The target is a secretion system C-terminal sorting domain-containing protein from Prolixibacteraceae.

Target sequence: MHEKGISLNWSGTVTGINPEITRSNAIVVYPNPGNGIFTVLGANIISLKVTNLSGKVICTSQTPVFDLSNQPIGIYFVSVKTDRTTVVRKIILN

Starting nanobody, numbered sequentially along the chain: QVQLQESGGGLVQAGGSLRLSCAKSGRTSNIDVMGWFRQAPGKEREFVAAIDWDGGSANYADSVKGRFTILRDKGMNTAYLQMNSLEPEDTAVYYCAAVEGDDDYGGPKIFWGQGTQVTVSS

Predicted complex (target, then binder):
Amino acid sequence: MHEKGISLNWSGTVTGINPEITRSNAIVVYPNPGNGIFTVLGANIISLKVTNLSGKVICTSQTPVFDLSNQPIGIYFVSVKTDRTTVVRKIILN
Amino acid sequence: QVQLQESGGGLVQAGGSLRLSCAKSGRTSNIDVMGWFRQAPGKEREFVAAIDWDGGSANYADSVKGRFTILRDKGMNTAYLQMNSLEPEDTAVYYCAAVEGDDDYGGPKIFWGQGTQVTVSS
């Protein structure tokens, strides 16, 4: 069970915990799992940063497409910077 | 959940133009992004274009920049792909995609249309 973020309702009143449905992270990486080229879909994407499990930066991009075909198979993390926030997605290269 | 209906594919001469449409229906209020992918025979499905549904900002694959334009009509719940200066290498099945935002418990999801064939003759 994940904690939910706080959001404003129509009145702008915030009580600290928001039971309402929120939509904050429509960021998808496709395909996942993938074998080479990945695409990030999402609103207002500024940049991407891809790291491996040890935190080493593998690549950065200002376009929604990146290529890991020359990298070892395994788990990578995509940090997606938008105009409002940064979202991290786990992807699998296989 | 959301349903996607594609149309507008067909056969076109090199240098020509074609416009694809993708209408969304069903559960559409959580769709934040629509886009187009394509798949040529023997190749992986590749990104073509995407548009932010509310703000209208667009992103394109390098291979189509300057030739293709993604558009949306919010009132019609429809995304379009205007394809100009078509080349034989653009021949593929084109798939509409929609990204549904996180609804608290399910996380973001991507949905696909059935695909529409575009064939560019030399």
């Amino acid at each position: 069970m994940h904690e939910k973020g706080i959001s404003l309702n129509w009145s702008g009143t915030v009580t600290g915990i928001n039971p309402e449905i929120t939509r904050s992270n429509a960021i998808v990486v496709y395909p996942n799992p993938g074998n080479g080229i990945f695409t990030v879909l999402g609103a207002n994407i500024i940049s991407l940063k891809v790291t491996n499990l040890s935190g080493k930066v593998i690549c950065t991009s200002q376009t929604p497409v990146f290529d890991l075909s020359n990298q070892p198979i395994g788990i990578y993390f995509v940090s997606v910077k938008t105009d409002r926030t940064t979202v991290v997605r786990k992807i699998i290269l296989n | 959940q959301v349903q996607l209906q594609e149309s507008g594919g067909g056969l076109v001469q090199a240098g020509g133009s074609l416009r694809l449409s993708c209408a969304k229906s069903g559960r559409t209020s959580n769709i934040d992004v629509m886009g187009w992918f394509r798949q040529a025979p023997g190749k992986e499905r590749e990104f073509v274009a995407a548009i932010d549904w509310d703000g209208g900002s667009a992103n394109y694959a390098d291979s189509v920049k300057g030739r293709f334009t993604i558009l949306r009509d919010k009132g019609m719940n429809t995304a379009y792909l205007q394809m100009n200066s078509l080349e034989p290498e653009d021949t593929a099945v084109y798939y509409c995609a929609a990204v549904e935002g996180d609804d608290d418990y399910g996380g973001p999801k991507i949905f696909w249309g059935q695909g529409t064939q575009v064939t560019v003759s030399s």

All the structures and binding effects here are computed, and only experiments could confirm them.

We begin in the binder's CDR3 with I to F at position 110, and the variant ranks lower than its parent, the best design so far. The isoleucine rests against V28 and L41 on the target's strands. With phenylalanine, no reliable binding pose emerges, perhaps because a rigid ring is too bulky here. We keep isoleucine.

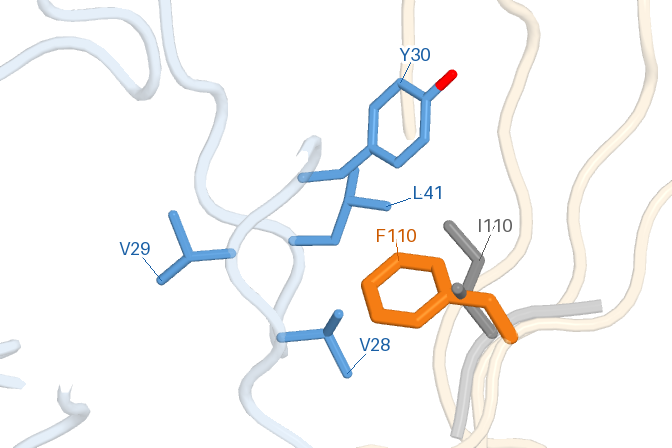
I to F at position 110, overlaid on the parent's pose near target V28, Y30 and L41, with the old side chain gray, the new one orange and target residues blue. In every panel, a dashed line is a polar contact in that particular model; the discussion ignores those that don't recur across predictions.

Next come D to E at position 104 and Y to R at position 105, and the pair is predicted to be neutral. Neither CDR3 position holds a lasting contact before or after. The binder's framework R45 leaves target Y30 at no apparent cost, and the parent stays.

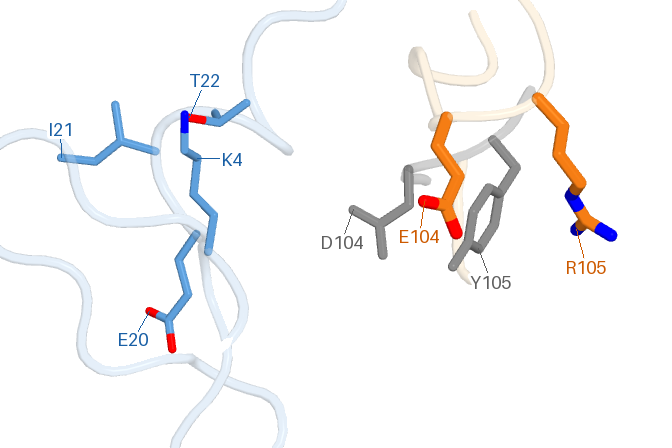
D to E at position 104 and Y to R at position 105, with target K4, E20, I21 and T22.

Now we combine V to N at position 33, in CDR1, with I to M at position 110. The modelled interaction gets weaker. In the parent, the valine lies against target G42 and A43 and the isoleucine against V28 and L41, but the variant cannot be placed with confidence. Either mutation could be responsible, and both are dropped.

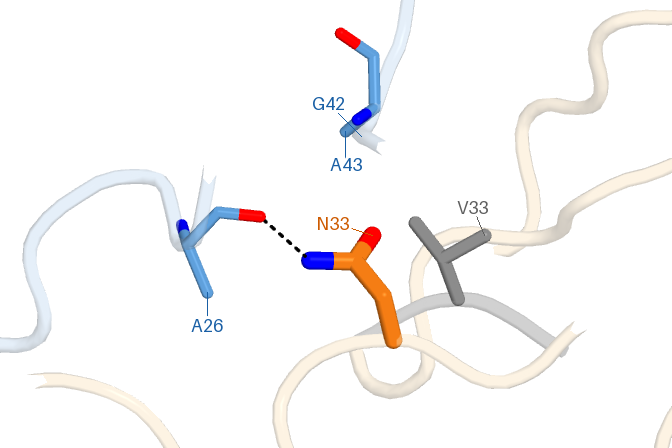
V to N at position 33, with target A26, G42 and A43.

With D to S at position 32, also in CDR1, predicted affinity rises sharply. The aspartate touches target R23 and A26 and forms a salt bridge with R23, whereas serine hydrogen-bonds to the backbone of A26. A small, neutral side chain may suit this loop better, since a charged one is costly to strip of water. The gain comes even though binder V33 loses target A43 and binder S57 loses its bond to target N44. This is our new parent.

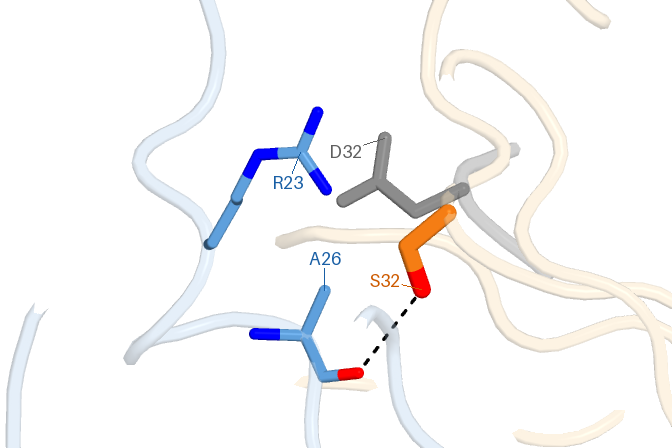
D to S at position 32, with target R23 and A26.

Next door, V to T at position 33 is predicted to be beneficial. Valine leans on target L41 and G42. Threonine, in a shifted pose, stays against G42 and hydrogen-bonds to the backbone of G42 and A43. It keeps valine's branched shape while adding a hydroxyl, which plausibly suits an exposed stretch of backbone. We carry it forward.

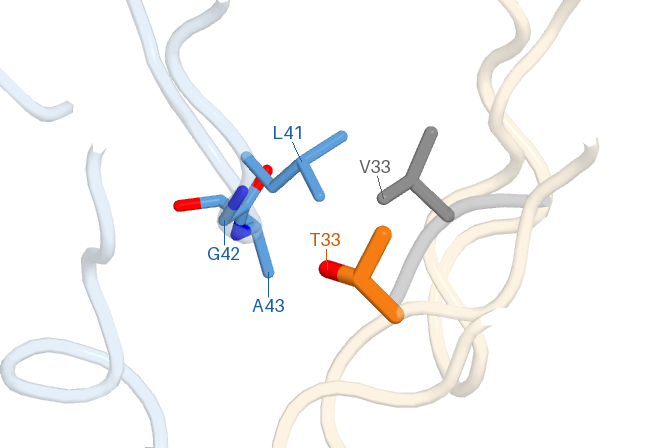
V to T at position 33, with target L41, G42 and A43.

Back in CDR3, we pair D to E at position 103 with I to L at position 110, and the variant scores above the parent. The aspartate has no stable partner, but the longer glutamate reaches target R89 for a salt bridge. Leucine keeps target V28 and L41 and adds Y30. The pose also adjusts, with binder S32 settling against target S24 and regaining its bond to the A26 backbone. We cannot divide the credit, and both mutations join the parent.

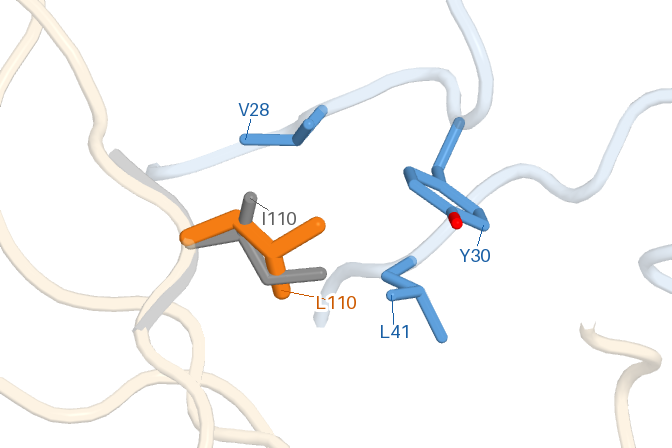
I to L at position 110, with the old binder overlaid on the new pose beside target V28, Y30 and L41.

In CDR2, D to M at position 52 makes predicted affinity fall. The aspartate touches target A43 and hydrogen-bonds to the N44 backbone. Methionine lies against G42 and A43 but loses that bond, which may explain the drop. As the pose moves, binder S57 bonds to target N44, but binder S32 loses S24 and A26, and binder P108 loses I27. Aspartate stays.

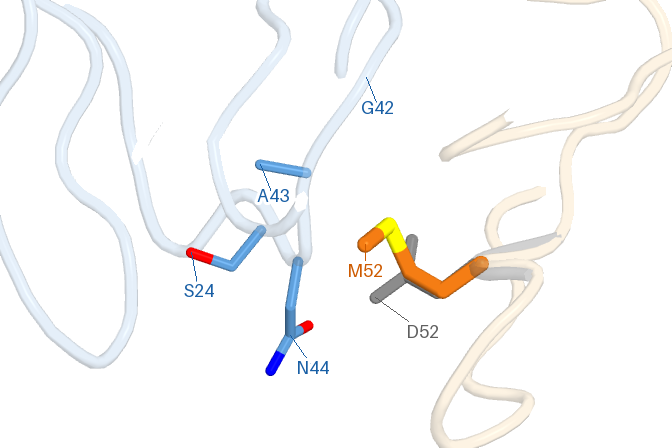
D to M at position 52, with the old binder overlaid on the new pose beside target S24, G42, A43 and N44.

The variant with Y to N at position 105 ranks level with the parent. The tyrosine only grazes target K4, and asparagine finds no regular partner, so there seems little to lose. The parent is unchanged.

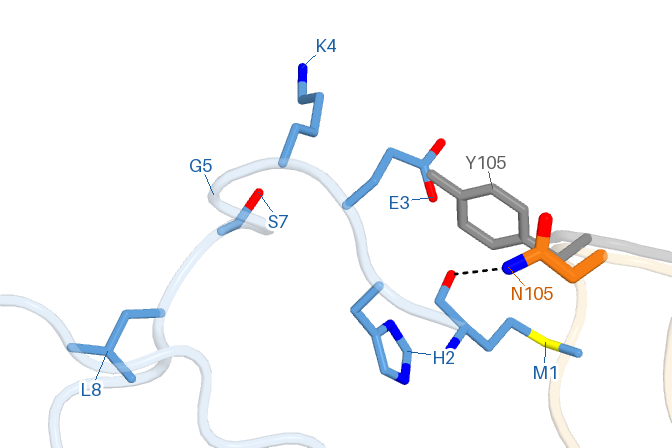
Y to N at position 105, with target residues including H2, E3 and K4.

We then take S to G at position 32 together with G to K at position 101, in CDR3. The modelled interaction gets much weaker. The serine's hydrogen bond to target A26 and the backbone bond from binder G101 to target S24 give way to glancing contacts with that loop. The binder shifts and finds other contacts, but its E44, D52 and N59 lose target N35, N44 and P64, respectively. The missing hydroxyl, the lysine's bulk or both may be at fault, and we keep neither mutation.

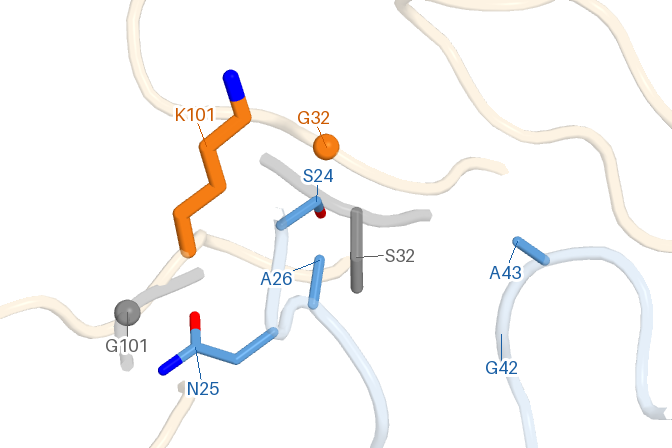
S to G at position 32 and G to K at position 101, with target S24, N25, A26, G42 and A43.

V to W at position 99 is predicted to be strongly deleterious. This CDR3 valine nestles among target A26, V28 and L41, and with tryptophan there is no dependable pose. The likely reason is that the large ring system cannot fit where a compact side chain does. Valine remains.

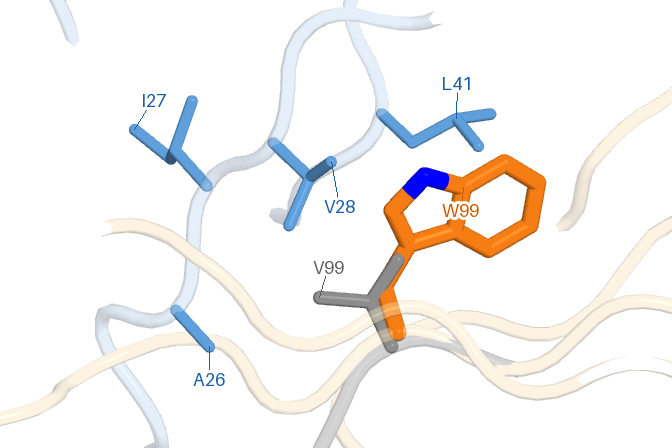
V to W at position 99, overlaid on the parent's pose near target A26, I27, V28 and L41.

Over in CDR1, R to V at position 27 leaves predicted affinity about where it was. Neither side chain engages the target consistently, so the charge here appears to matter little. We stay with the parent.

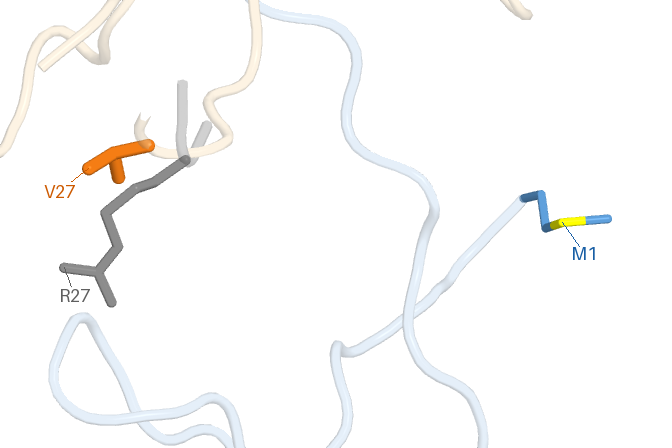
R to V at position 27, with target M1.

D to Y at position 104 with Y to F at position 105 scores about the same as the parent. Neither new ring finds a lasting contact. The pose shifts, binder S32 lets go of target S24 and A26, and binder E103 loses its salt bridge to R89. The contacts do not explain why this costs so little. The pair is set aside.

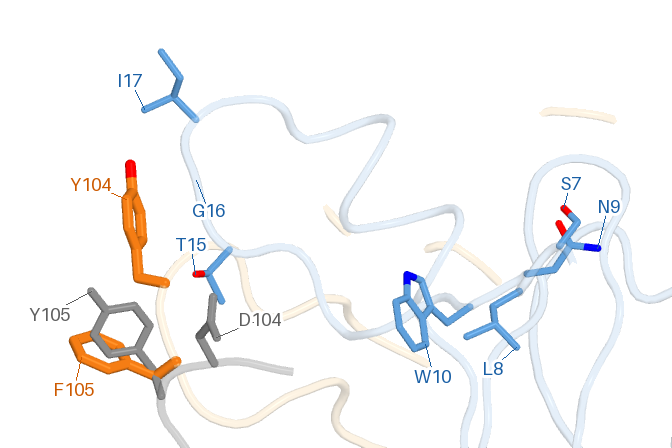
D to Y at position 104 and Y to F at position 105, with target residues including L8, N9 and W10.

Staying in CDR3, E to T at position 100 plus D to A at position 104 is predicted to be neutral. Position 100 just brushes target A26 either way, and position 104 remains unengaged. In the shifted pose, binder S32 leaves target S24 and the salt bridge to R89 disappears again, suggesting that the bridge is dispensable. Neither mutation is kept.

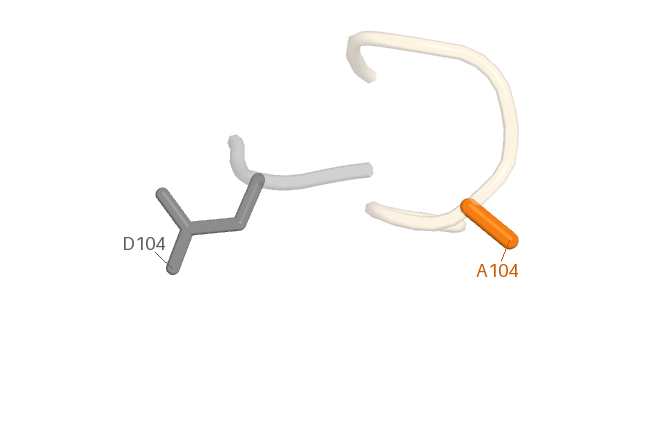
D to A at position 104, with the old binder overlaid on the new pose and no target residue close enough to draw.

Reversing a charge, D to K at position 104 leaves the modelled interaction essentially unchanged. Lysine, like aspartate, has no settled partner on the target, which fits this position's tolerance of every substitution so far. The parent stands.

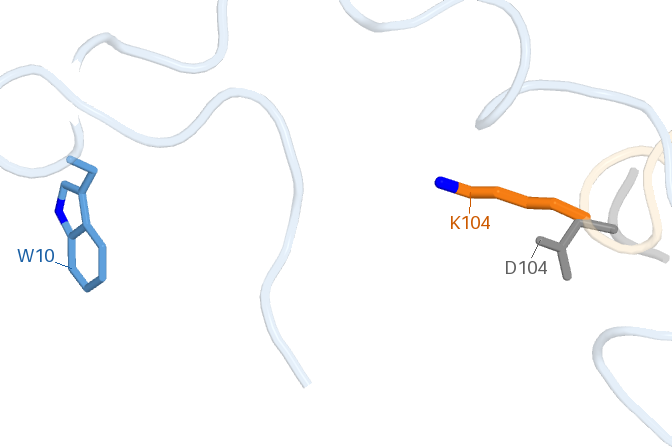
D to K at position 104, with target W10.

With P to R at position 108, the variant ranks far lower. The CDR3 proline sits against target A26, I27 and V28, while arginine makes no sustained contact. The pose moves, pulling binder S32 off S24 and A26 and binder V99 off V28. Proline probably supplies both a nonpolar surface and a stiff backbone that positions the loop, so it stays.

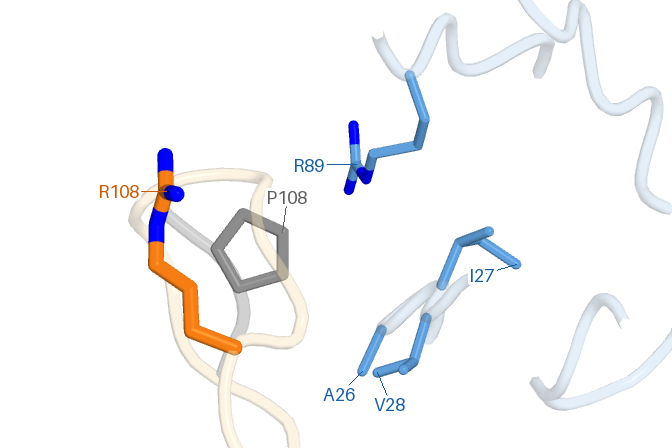
P to R at position 108, with target A26, I27, V28 and R89.

S to N at position 32, combined with Y to N at position 105, scores on a par with the parent. Asparagine 32 keeps the hydrogen bond to the target's A26 backbone, adds one to the R23 backbone, and touches R23 and A43 instead of S24. Position 105 loses only its faint contact with target K4. In the altered pose, binder V99 loses target V28 and binder P108 loses I27, so gains and losses may cancel. We retain the parent.

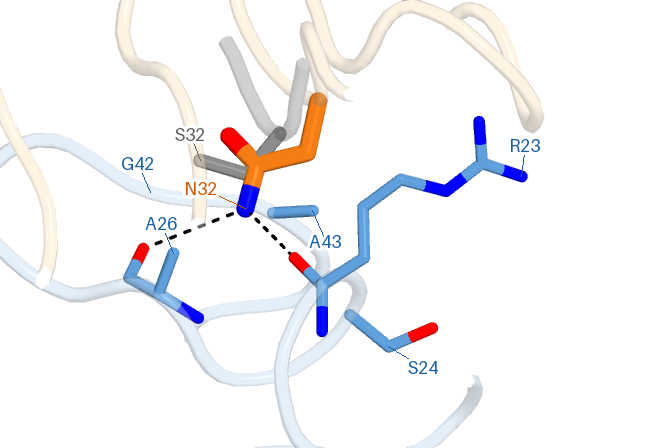
S to N at position 32, with target R23, S24, A26, G42 and A43.

The best design overall therefore carries D to S at position 32, V to T at position 33, D to E at position 103 and I to L at position 110. It ranks far above the start, with a confidently predicted interface.

Final sequence: QVQLQESGGGLVQAGGSLRLSCAKSGRTSNISTMGWFRQAPGKEREFVAAIDWDGGSANYADSVKGRFTILRDKGMNTAYLQMNSLEPEDTAVYYCAAVEGDEDYGGPKLFWGQGTQVTVSS

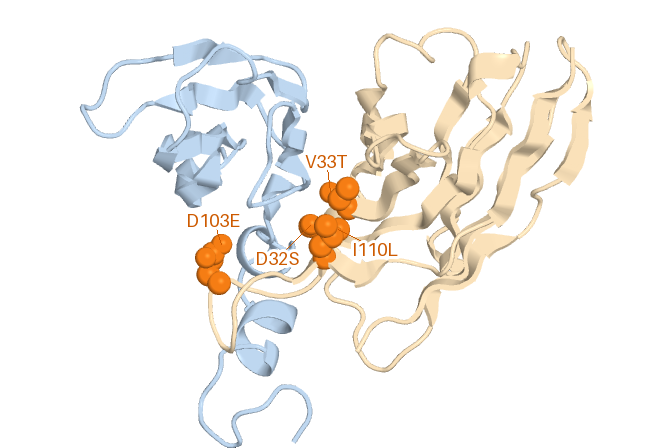
The final complex, with the target pale blue, the binder pale orange and side chains that differ from the start as orange spheres.

So what does this target want? The predictions favor nonpolar cover over its strand residues V28, Y30, T39 and L41. The binder's framework F37, F47 and W112 supply part of it, though none was varied. CDR3 supplies the rest, with compact valine at 99, proline at 108 and an aliphatic residue at 110, where leucine is the choice alongside glutamate at 103.

Along the target's loops, the predictions favor modest polar side chains that can reach its backbone: neutral serine or asparagine at binder position 32, threonine at 33 and aspartate at 52. Threonine's hydrogen bonds are absent from the final model, so its role is less certain. Glycine at 101 is worth retaining for its backbone bond to target S24, although it was never changed alone.

The mutations to avoid in the binder are large rings at 99 or 110, arginine at 108 and methionine at 52. Positions 27, 100, 104 and 105 accept the substitutions tried, with no predicted gain.